Substitutions in a minibinder directed at a flavodoxin

The surface covered by the binder, on a flavodoxin from Tissierellia bacterium, consisted of loops and adjoining helical turns carrying aromatic, aliphatic and some polar side chains. The binder was a helical minibinder of 93 residues.

Target sequence: MKVLIVYKSYHHLNTEKVAKAMASTVDAQLCKAEELSQHNIEDYDIVGFGSGIYAWTFHRELVKAIQSLNGGGTKRAFSFCTCGNVTLKYEKMMEQLLTKQGFNVMGHFCCLGFDTFGPYKLIGGLNKGKPNEKDLEKAKEFIKSLIRRI

Starting binder sequence: MTEEEQRRRAARLMERGKEEYRESFAQSGNPRRALAIMLVYLGDAAVFEGVPLSLIIEHVRRYVARLNRAGEEHRIRESFLNAALDEHRKAFQ

The two are predicted to dock like this:
Amino acid sequence: MKVLIVYKSYHHLNTEKVAKAMASTVDAQLCKAEELSQHNIEDYDIVGFGSGIYAWTFHRELVKAIQSLNGGGTKRAFSFCTCGNVTLKYEKMMEQLLTKQGFNVMGHFCCLGFDTFGPYKLIGGLNKGKPNEKDLEKAKEFIKSLIRRI
Amino acid sequence: MTEEEQRRRAARLMERGKEEYRESFAQSGNPRRALAIMLVYLGDAAVFEGVPLSLIIEHVRRYVARLNRAGEEHRIRESFLNAALDEHRKAFQ
């Protein structure tokens, strides 16, 4: 089972840490969103897409990468994100974006990340130390569980 | 979108922002942290829904004034509010 994990991090590299944890436990290739043209998604059994969150949306470079693809109605995908605040659900938004491009969406993973955006600077940031080891273990469990269902 | 609709949306967003403040404050007892969380929520929501940030800032200033009257535990110094609003403006302009 070959996995391609496409990601884009903001500062602090929260999403990159999650992507690397997932890749450490399955046969996976890591790919930054802007480097996606170097890969052919037909070479992979499933493709993961992840980014940090800004303005309730995913990183522009990740969105551009997804929009450049055609899943053909059958290519398997999953999504993941890191965010500073868990009061919002990004799973449905990513599912809609990927489904629009013809992907069969298998699941979504989200965890907190260290965030010094805007006013958070004045209080020393949110979620210092996140993603932590427990979060990364959950990311590994997520991808292993997802692969078992294929 | 009309100015009237913008004002209605800003008011609705502000009510949701107050919920974020109250939840954060209940967890931490820290009004500065709760304000920061509320402000980032409101900025994200305003950008997502196309609501002018200036309308949100007006609501935030009034709410902080009410918090300061409600008791010492909610007190937010004007210097901190102004710094937080400046960071908010830079981040969401």
């Amino acid at each position: 089972m070959k996995v391609l994990i496409v990601y884009k991090s903001y500062h602090h590299l929260n999403t990159e840490k999650v992507a690397k944890a997932m890749a450490s436990t399955v046969d996976a290739q890591l790919c930054k969103a802007e480097e996606l043209s170097q890969h052919n998604i037909e070479d992979y059994d499933i493709v993961g897409f992840g980014s940090g969150i800004y303005a309730w949306t995913f990183h522009r470079e990740l969105v551009k990468a997804i929009q450049s693809l055609n899943g053909g109605g059958t290519k398997r995908a999953f999504s993941f994100c890191t965010c500073g605040n868990v009061t919002l659900k990004y799973e449905k938004m990513m599912e809609q974006l990927l489904t629009k491009q013809g992907f069969n969406v298998m699941g979504h993973f989200c965890c907190l990340g260290f965030d010094t955006f805007g006013p958070y600077k004045l209080i020393g940031g949110l979620n210092k130390g996140k993603p932590n080891e427990k979060d990364l273990e959950k990311a590994k469990e997520f991808i292993k569980s997802l692969i078992r269902r294929i | 979108m009309t100015e009237e609709e913008q004002r209605r949306r800003a008011a609705r967003l502000m009510e949701r922002g107050k919920e974020e403040y109250r939840e954060s404050f209940a967890q931490s007892g820290n009004p500065r942290r709760a304000l920061a969380i509320m402000l980032v929520y409101l900025g994200d929501a305003a950008v997502f829904e196309g609501v002018p940030l200036s309308l949100i800032i007006e609501h935030v200033r009034r709410y902080v004034a009410r918090l300061n009257r409600a008791g010492e535990e909610h007190r937010i110094r004007e210097s901190f509010l102004n710094a937080a609003l400046d960071e908010h403006r830079k981040a969401f302009q």

Every structure and effect reported here was computed rather than measured. Initially, binder helix 2 lay across target A55, W56 and the stretch from F117 to L126, which helix 4 also met. Each mutant was compared with the parent sequence, meaning the best design at that point, and its substitutions were discarded unless stated otherwise.

A to F at position 36 was predicted to be strongly unfavorable. The alanine, in helix 2, had nestled against target P119, Y120 and I123, and the mutant could not be placed reliably. There was probably too little room for a ring.

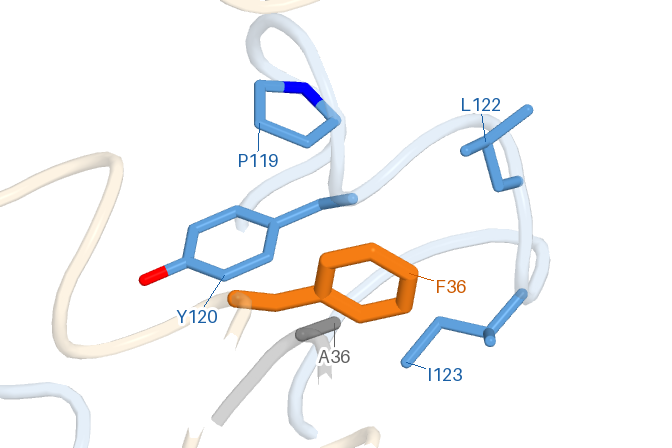
A to F at position 36 near target P119, Y120, L122 and I123, with the old side chain gray, the new one orange and target residues blue. Dashes in these pictures mark polar contacts in a single prediction; the description keeps to bonds found in a majority of the models.

The mutant with R to E at position 22 was modelled as neither stronger nor weaker than the parent sequence. Neither side chain at this helix 1 position made steady contact with the target, which may explain why reversing the charge mattered little.

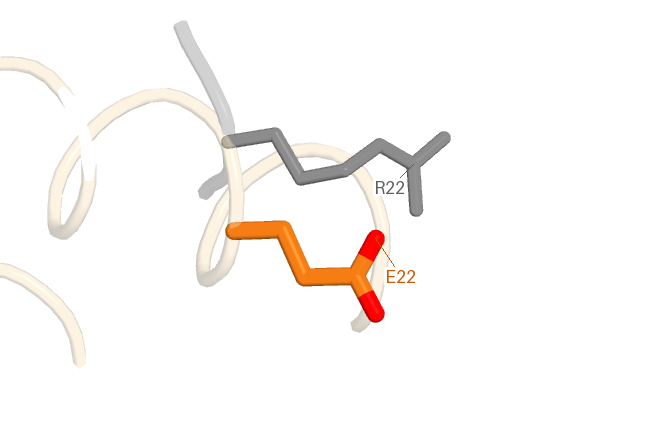
R to E at position 22, with no target residue near enough to draw.

For A to W at position 36, the computed verdict was a severely impaired binder. Again, no dependable placement emerged. Together with the phenylalanine result, this suggested that the space beside target P119 and Y120 could not accept a bulky aromatic group.

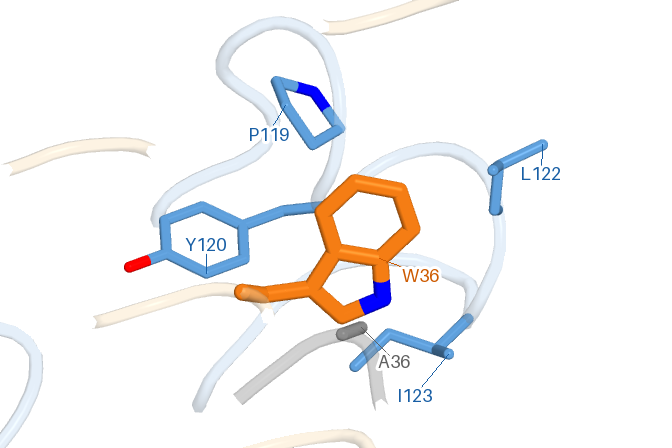
A to W at position 36 near target P119, Y120, L122 and I123.

In the model, D to R at position 44 with A to R at position 83 left the design better at binding. In helix 2, D44 had touched target W56 and hydrogen-bonded to the A55 backbone; R44 lay against target Y54 and A55 and formed a salt bridge with D115. In helix 4, R83 met target L122 more fully than alanine had. The binder shifted, bringing its R16 and E20 to target W56, while its E87 lost a salt bridge with target K121. Charge pairing with D115 was a plausible benefit, but neither substitution was tested alone. Both entered the parent sequence.

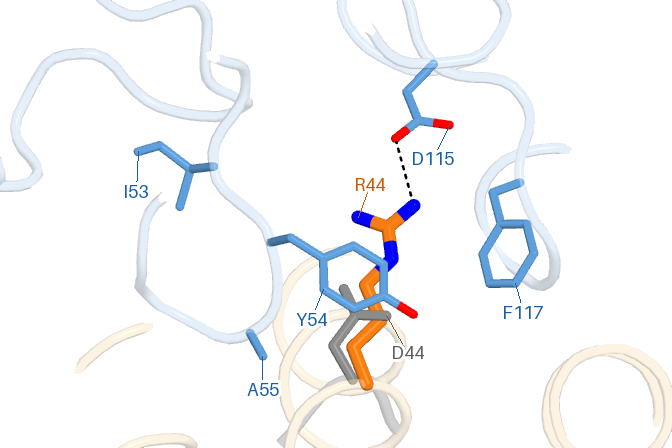
D to R at position 44 near target Y54, A55, D115 and F117, with the old binder overlaid on the new pose.

E to V at position 20 with A to L at position 36 produced looser predicted binding. Valine, in helix 1, still touched target W56 but could not accept a hydrogen bond as glutamate had. Leucine added contact with target I123, while binder L39 lost target P119. The missing bond or crowding at position 36 may have been responsible.

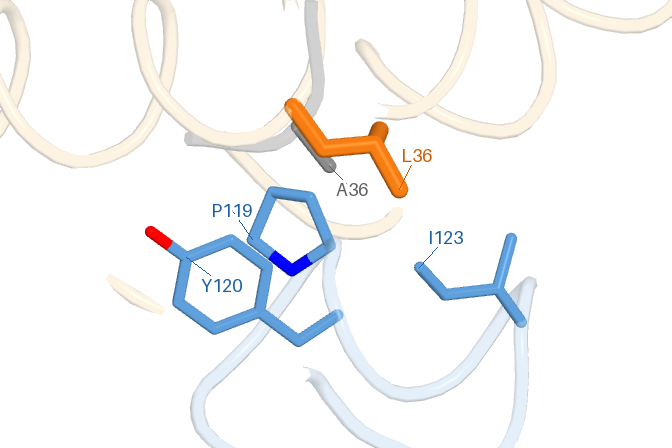
A to L at position 36 near target P119, Y120 and I123.

With L to Q at position 42 and A to K at position 45, predicted recognition of the target was poorer. Both original helix 2 residues had rested against target W56. Lysine kept that contact, but glutamine did not, and binder E20 lost its hydrogen bond to the ring. These positions possibly suited nonpolar side chains better.

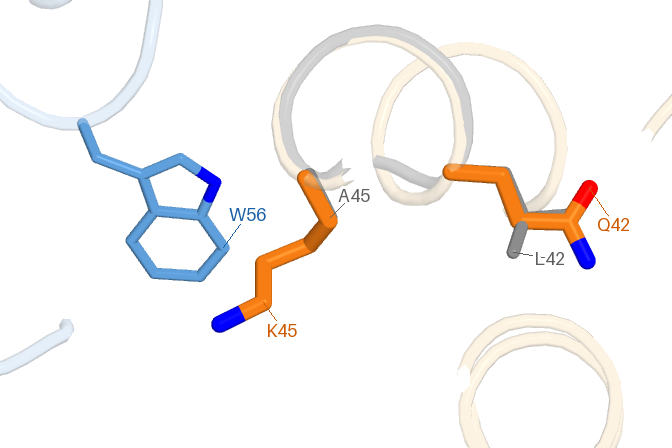
L to Q at position 42 and A to K at position 45 near target W56, with the old binder overlaid.

E to N at position 20 with Q to M at position 27 was computed to be highly unfavorable. Binder E20 had bonded to target W56, and Q27 had met target N85. Neither replacement held a steady contact, suggesting that helix 1 relied on long polar side chains here.

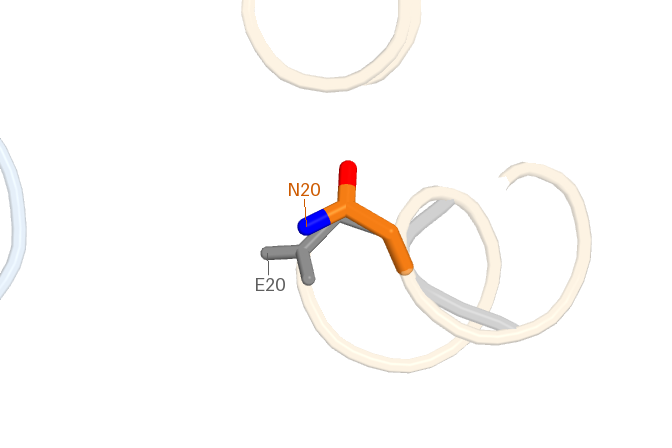
E to N at position 20, with the old binder overlaid and no target residue in range.

The mutant with H to Y at position 88 was predicted to be much the weaker binder. Both helix 4 residues only grazed target P119, so local contacts did not explain the result. Elsewhere, binder E20 and R33 lost hydrogen bonds to target W56 and N127, respectively.

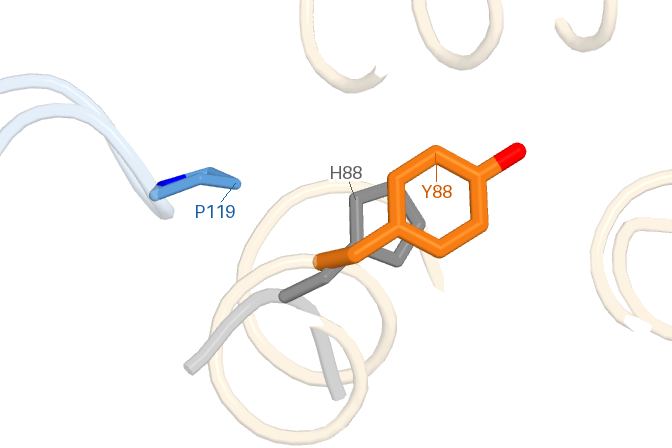
H to Y at position 88 near target P119.

For G to N at position 17 with E to L at position 23, the modelled verdict was a greatly impaired binder. These helix 1 positions lost only marginal contacts, with target W56 and T87, respectively. Binder R16, E20 and R33 also lost interactions, so the effect may have been indirect.

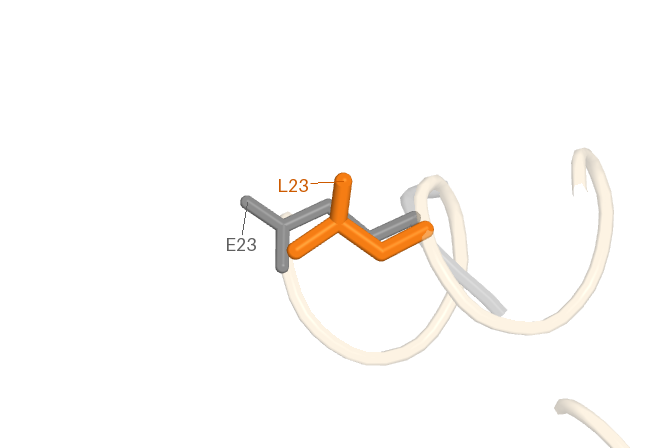
E to L at position 23, with the old binder overlaid and no target residue in range.

In the model, Q to F at position 27 with R to Y at position 33 left the design far worse at binding. Position 27 lost target N85. In helix 2, tyrosine preserved the arginine's contacts with target I123 and L126 but not its hydrogen bond to N127. Aromatic rings seemed poor replacements for this flexible polar pair.

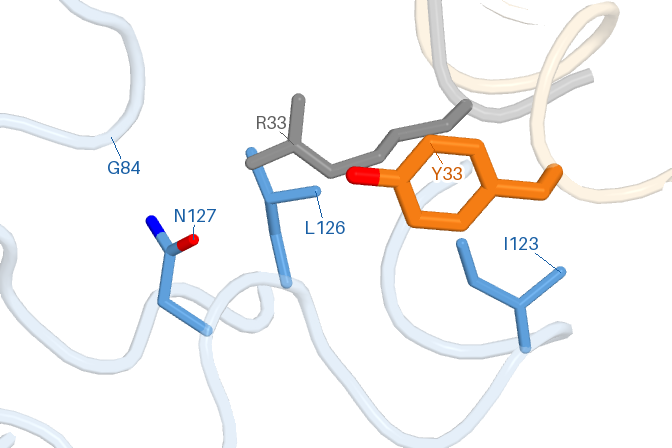
R to Y at position 33 near target G84, I123, L126 and N127.

A to T at position 45 produced much looser predicted binding. Alanine had sat against target W56, whereas threonine only brushed it, and the hydrogen bond from binder E20 disappeared. A branched side chain probably disturbed the close fit around the ring.

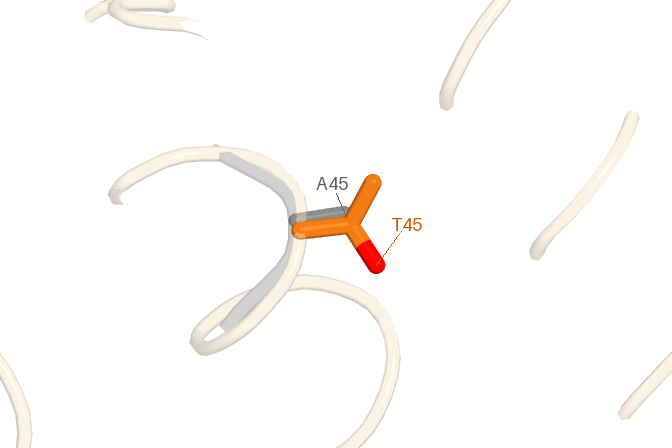
A to T at position 45, with the old binder overlaid and no target residue in range.

With I to M at position 37 and F to E at position 80, computed recognition was far poorer. Position 37 still touched target Y120 and L126, and position 80, in helix 4, still touched L122, but the binder shifted and its R16 and E20 lost interactions with target W56. Placing a charge against leucine may have been costly, although the substitutions were not separated.

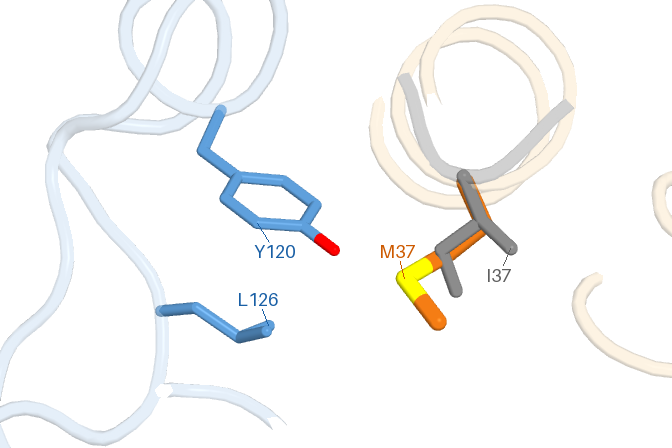
I to M at position 37 near target Y120 and L126, with the old binder overlaid.

F to L at position 48 was predicted to be unfavorable. This helix 2 phenylalanine had leaned on target R60; leucine only skimmed target K89 as the binder moved, and binder E20 and R33 lost hydrogen bonds. Aromatic rings pair well with arginine, which perhaps had steadied the parent's orientation.

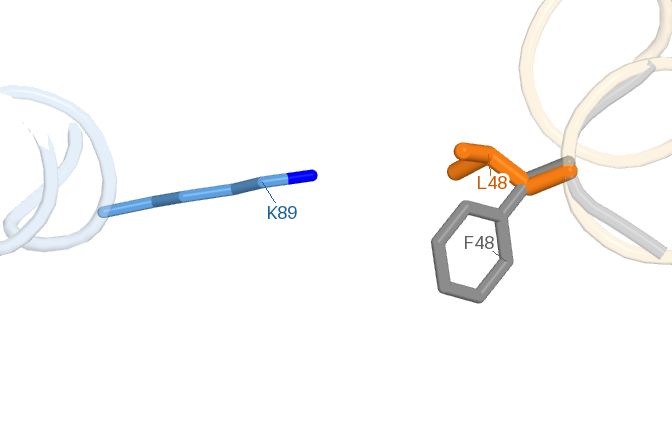
F to L at position 48 near target K89, with the old binder overlaid.

The mutant with E to W at position 20 and A to W at position 84 was modelled as a far weaker binder. Glutamate had bonded to target W56, and the helix 4 alanine had lightly touched target P119 and L122. The mutant had no reliable placement, possibly because of excess bulk at either site.

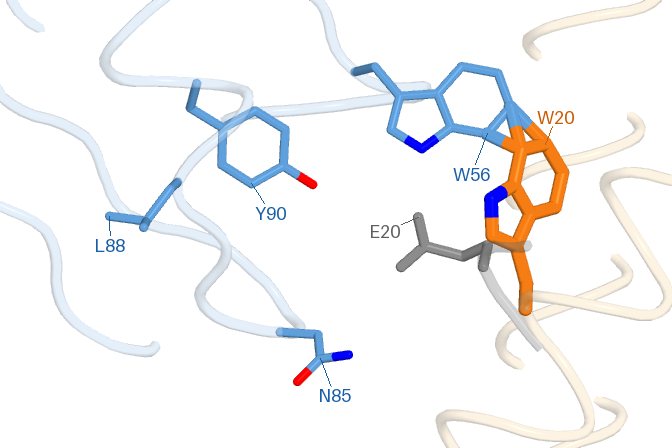
E to W at position 20 near target W56, N85, L88 and Y90.

For R to I at position 16 with S to A at position 24, the predicted verdict was a badly impaired binder. In helix 1, position 16 lost target W56, and position 24 lost a faint contact with target N85. Isoleucine may have lacked the reach and charge that suit arginine to a tryptophan ring, though the serine could also have mattered.

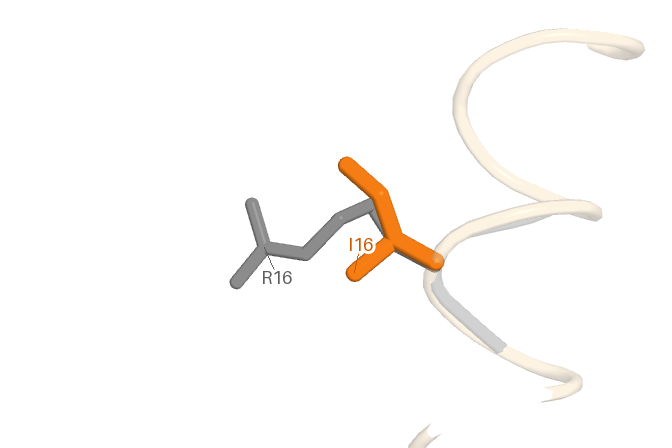
R to I at position 16, with the old binder overlaid and no target residue in range.

In the model, Y to Q at position 41 left the design better at binding. This helix 2 tyrosine had touched target I53 and W56; glutamine retained only W56. Binder H88 gained contact with target P119, while binder R16 approached the like-charged target K89. The slimmer side chain may have let the surfaces settle together. This mutant became the parent sequence.

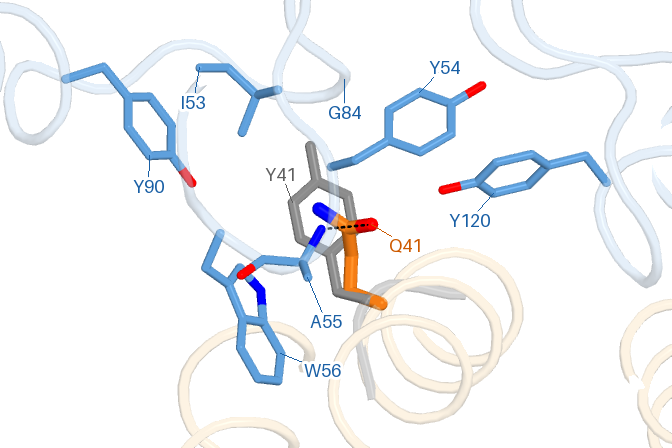
Y to Q at position 41 near target I53, W56, G84, Y90 and Y120.

A to G at position 36 with I to P at position 37 produced far looser predicted binding. Glycine scarcely reached target P119 and Y120, and proline kept Y120 but lost L126. Binder R33 also lost hydrogen bonds to target G84 and N85. Both new residues tend to destabilize helices and may have distorted helix 2.

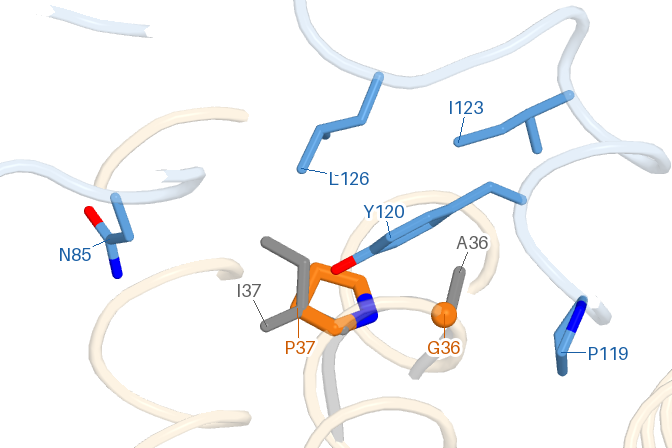
A to G at position 36 and I to P at position 37 near target N85, P119, Y120, I123 and L126.

The best design overall carried Y to Q at position 41, D to R at position 44 and A to R at position 83. It was predicted to bind far better than the starting design, with a confidently modelled interface.

Final binder sequence: MTEEEQRRRAARLMERGKEEYRESFAQSGNPRRALAIMLVQLGRAAVFEGVPLSLIIEHVRRYVARLNRAGEEHRIRESFLNRALDEHRKAFQ

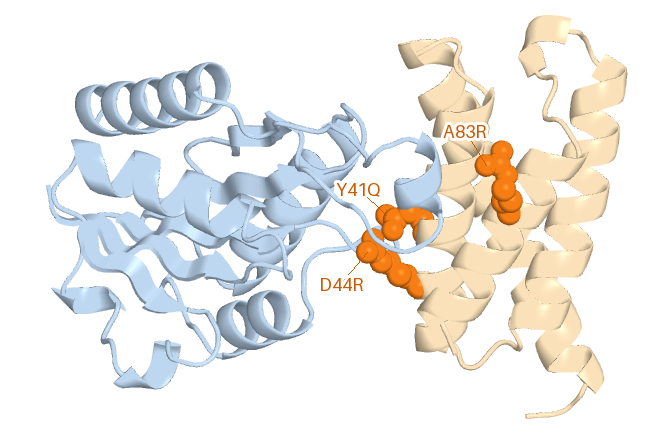
The final complex, with the target pale blue, the binder pale orange and side chains differing from the start as orange spheres.

The predictions favored an interface carried by helix 2. Against the target stretch from F117 to L126, this meant alanine at binder position 36 and nonpolar side chains at 37, 39 and 40, supported by F80, E87, H88, A91 and F92 in helix 4. Around target W56, they favored binder R16, a hydrogen-bonding E20, glutamine over tyrosine at 41, nonpolar L42 and a small A45. Long polar side chains completed the interface: binder R44 paired with target D115, binder E19 and E23 with target K89, binder Q27 with the target V86 backbone, and binder R33 with target G84, N85 and N127.

The predictions disfavored aromatic bulk at binder position 36, threonine at 45, leucine at 48, tyrosine at 88, and paired helix-breaking residues at 36 and 37. Many poorer mutants lost the hydrogen bond between binder E20 and target W56, and regaining the salt bridge between binder E87 and target K121 did not compensate.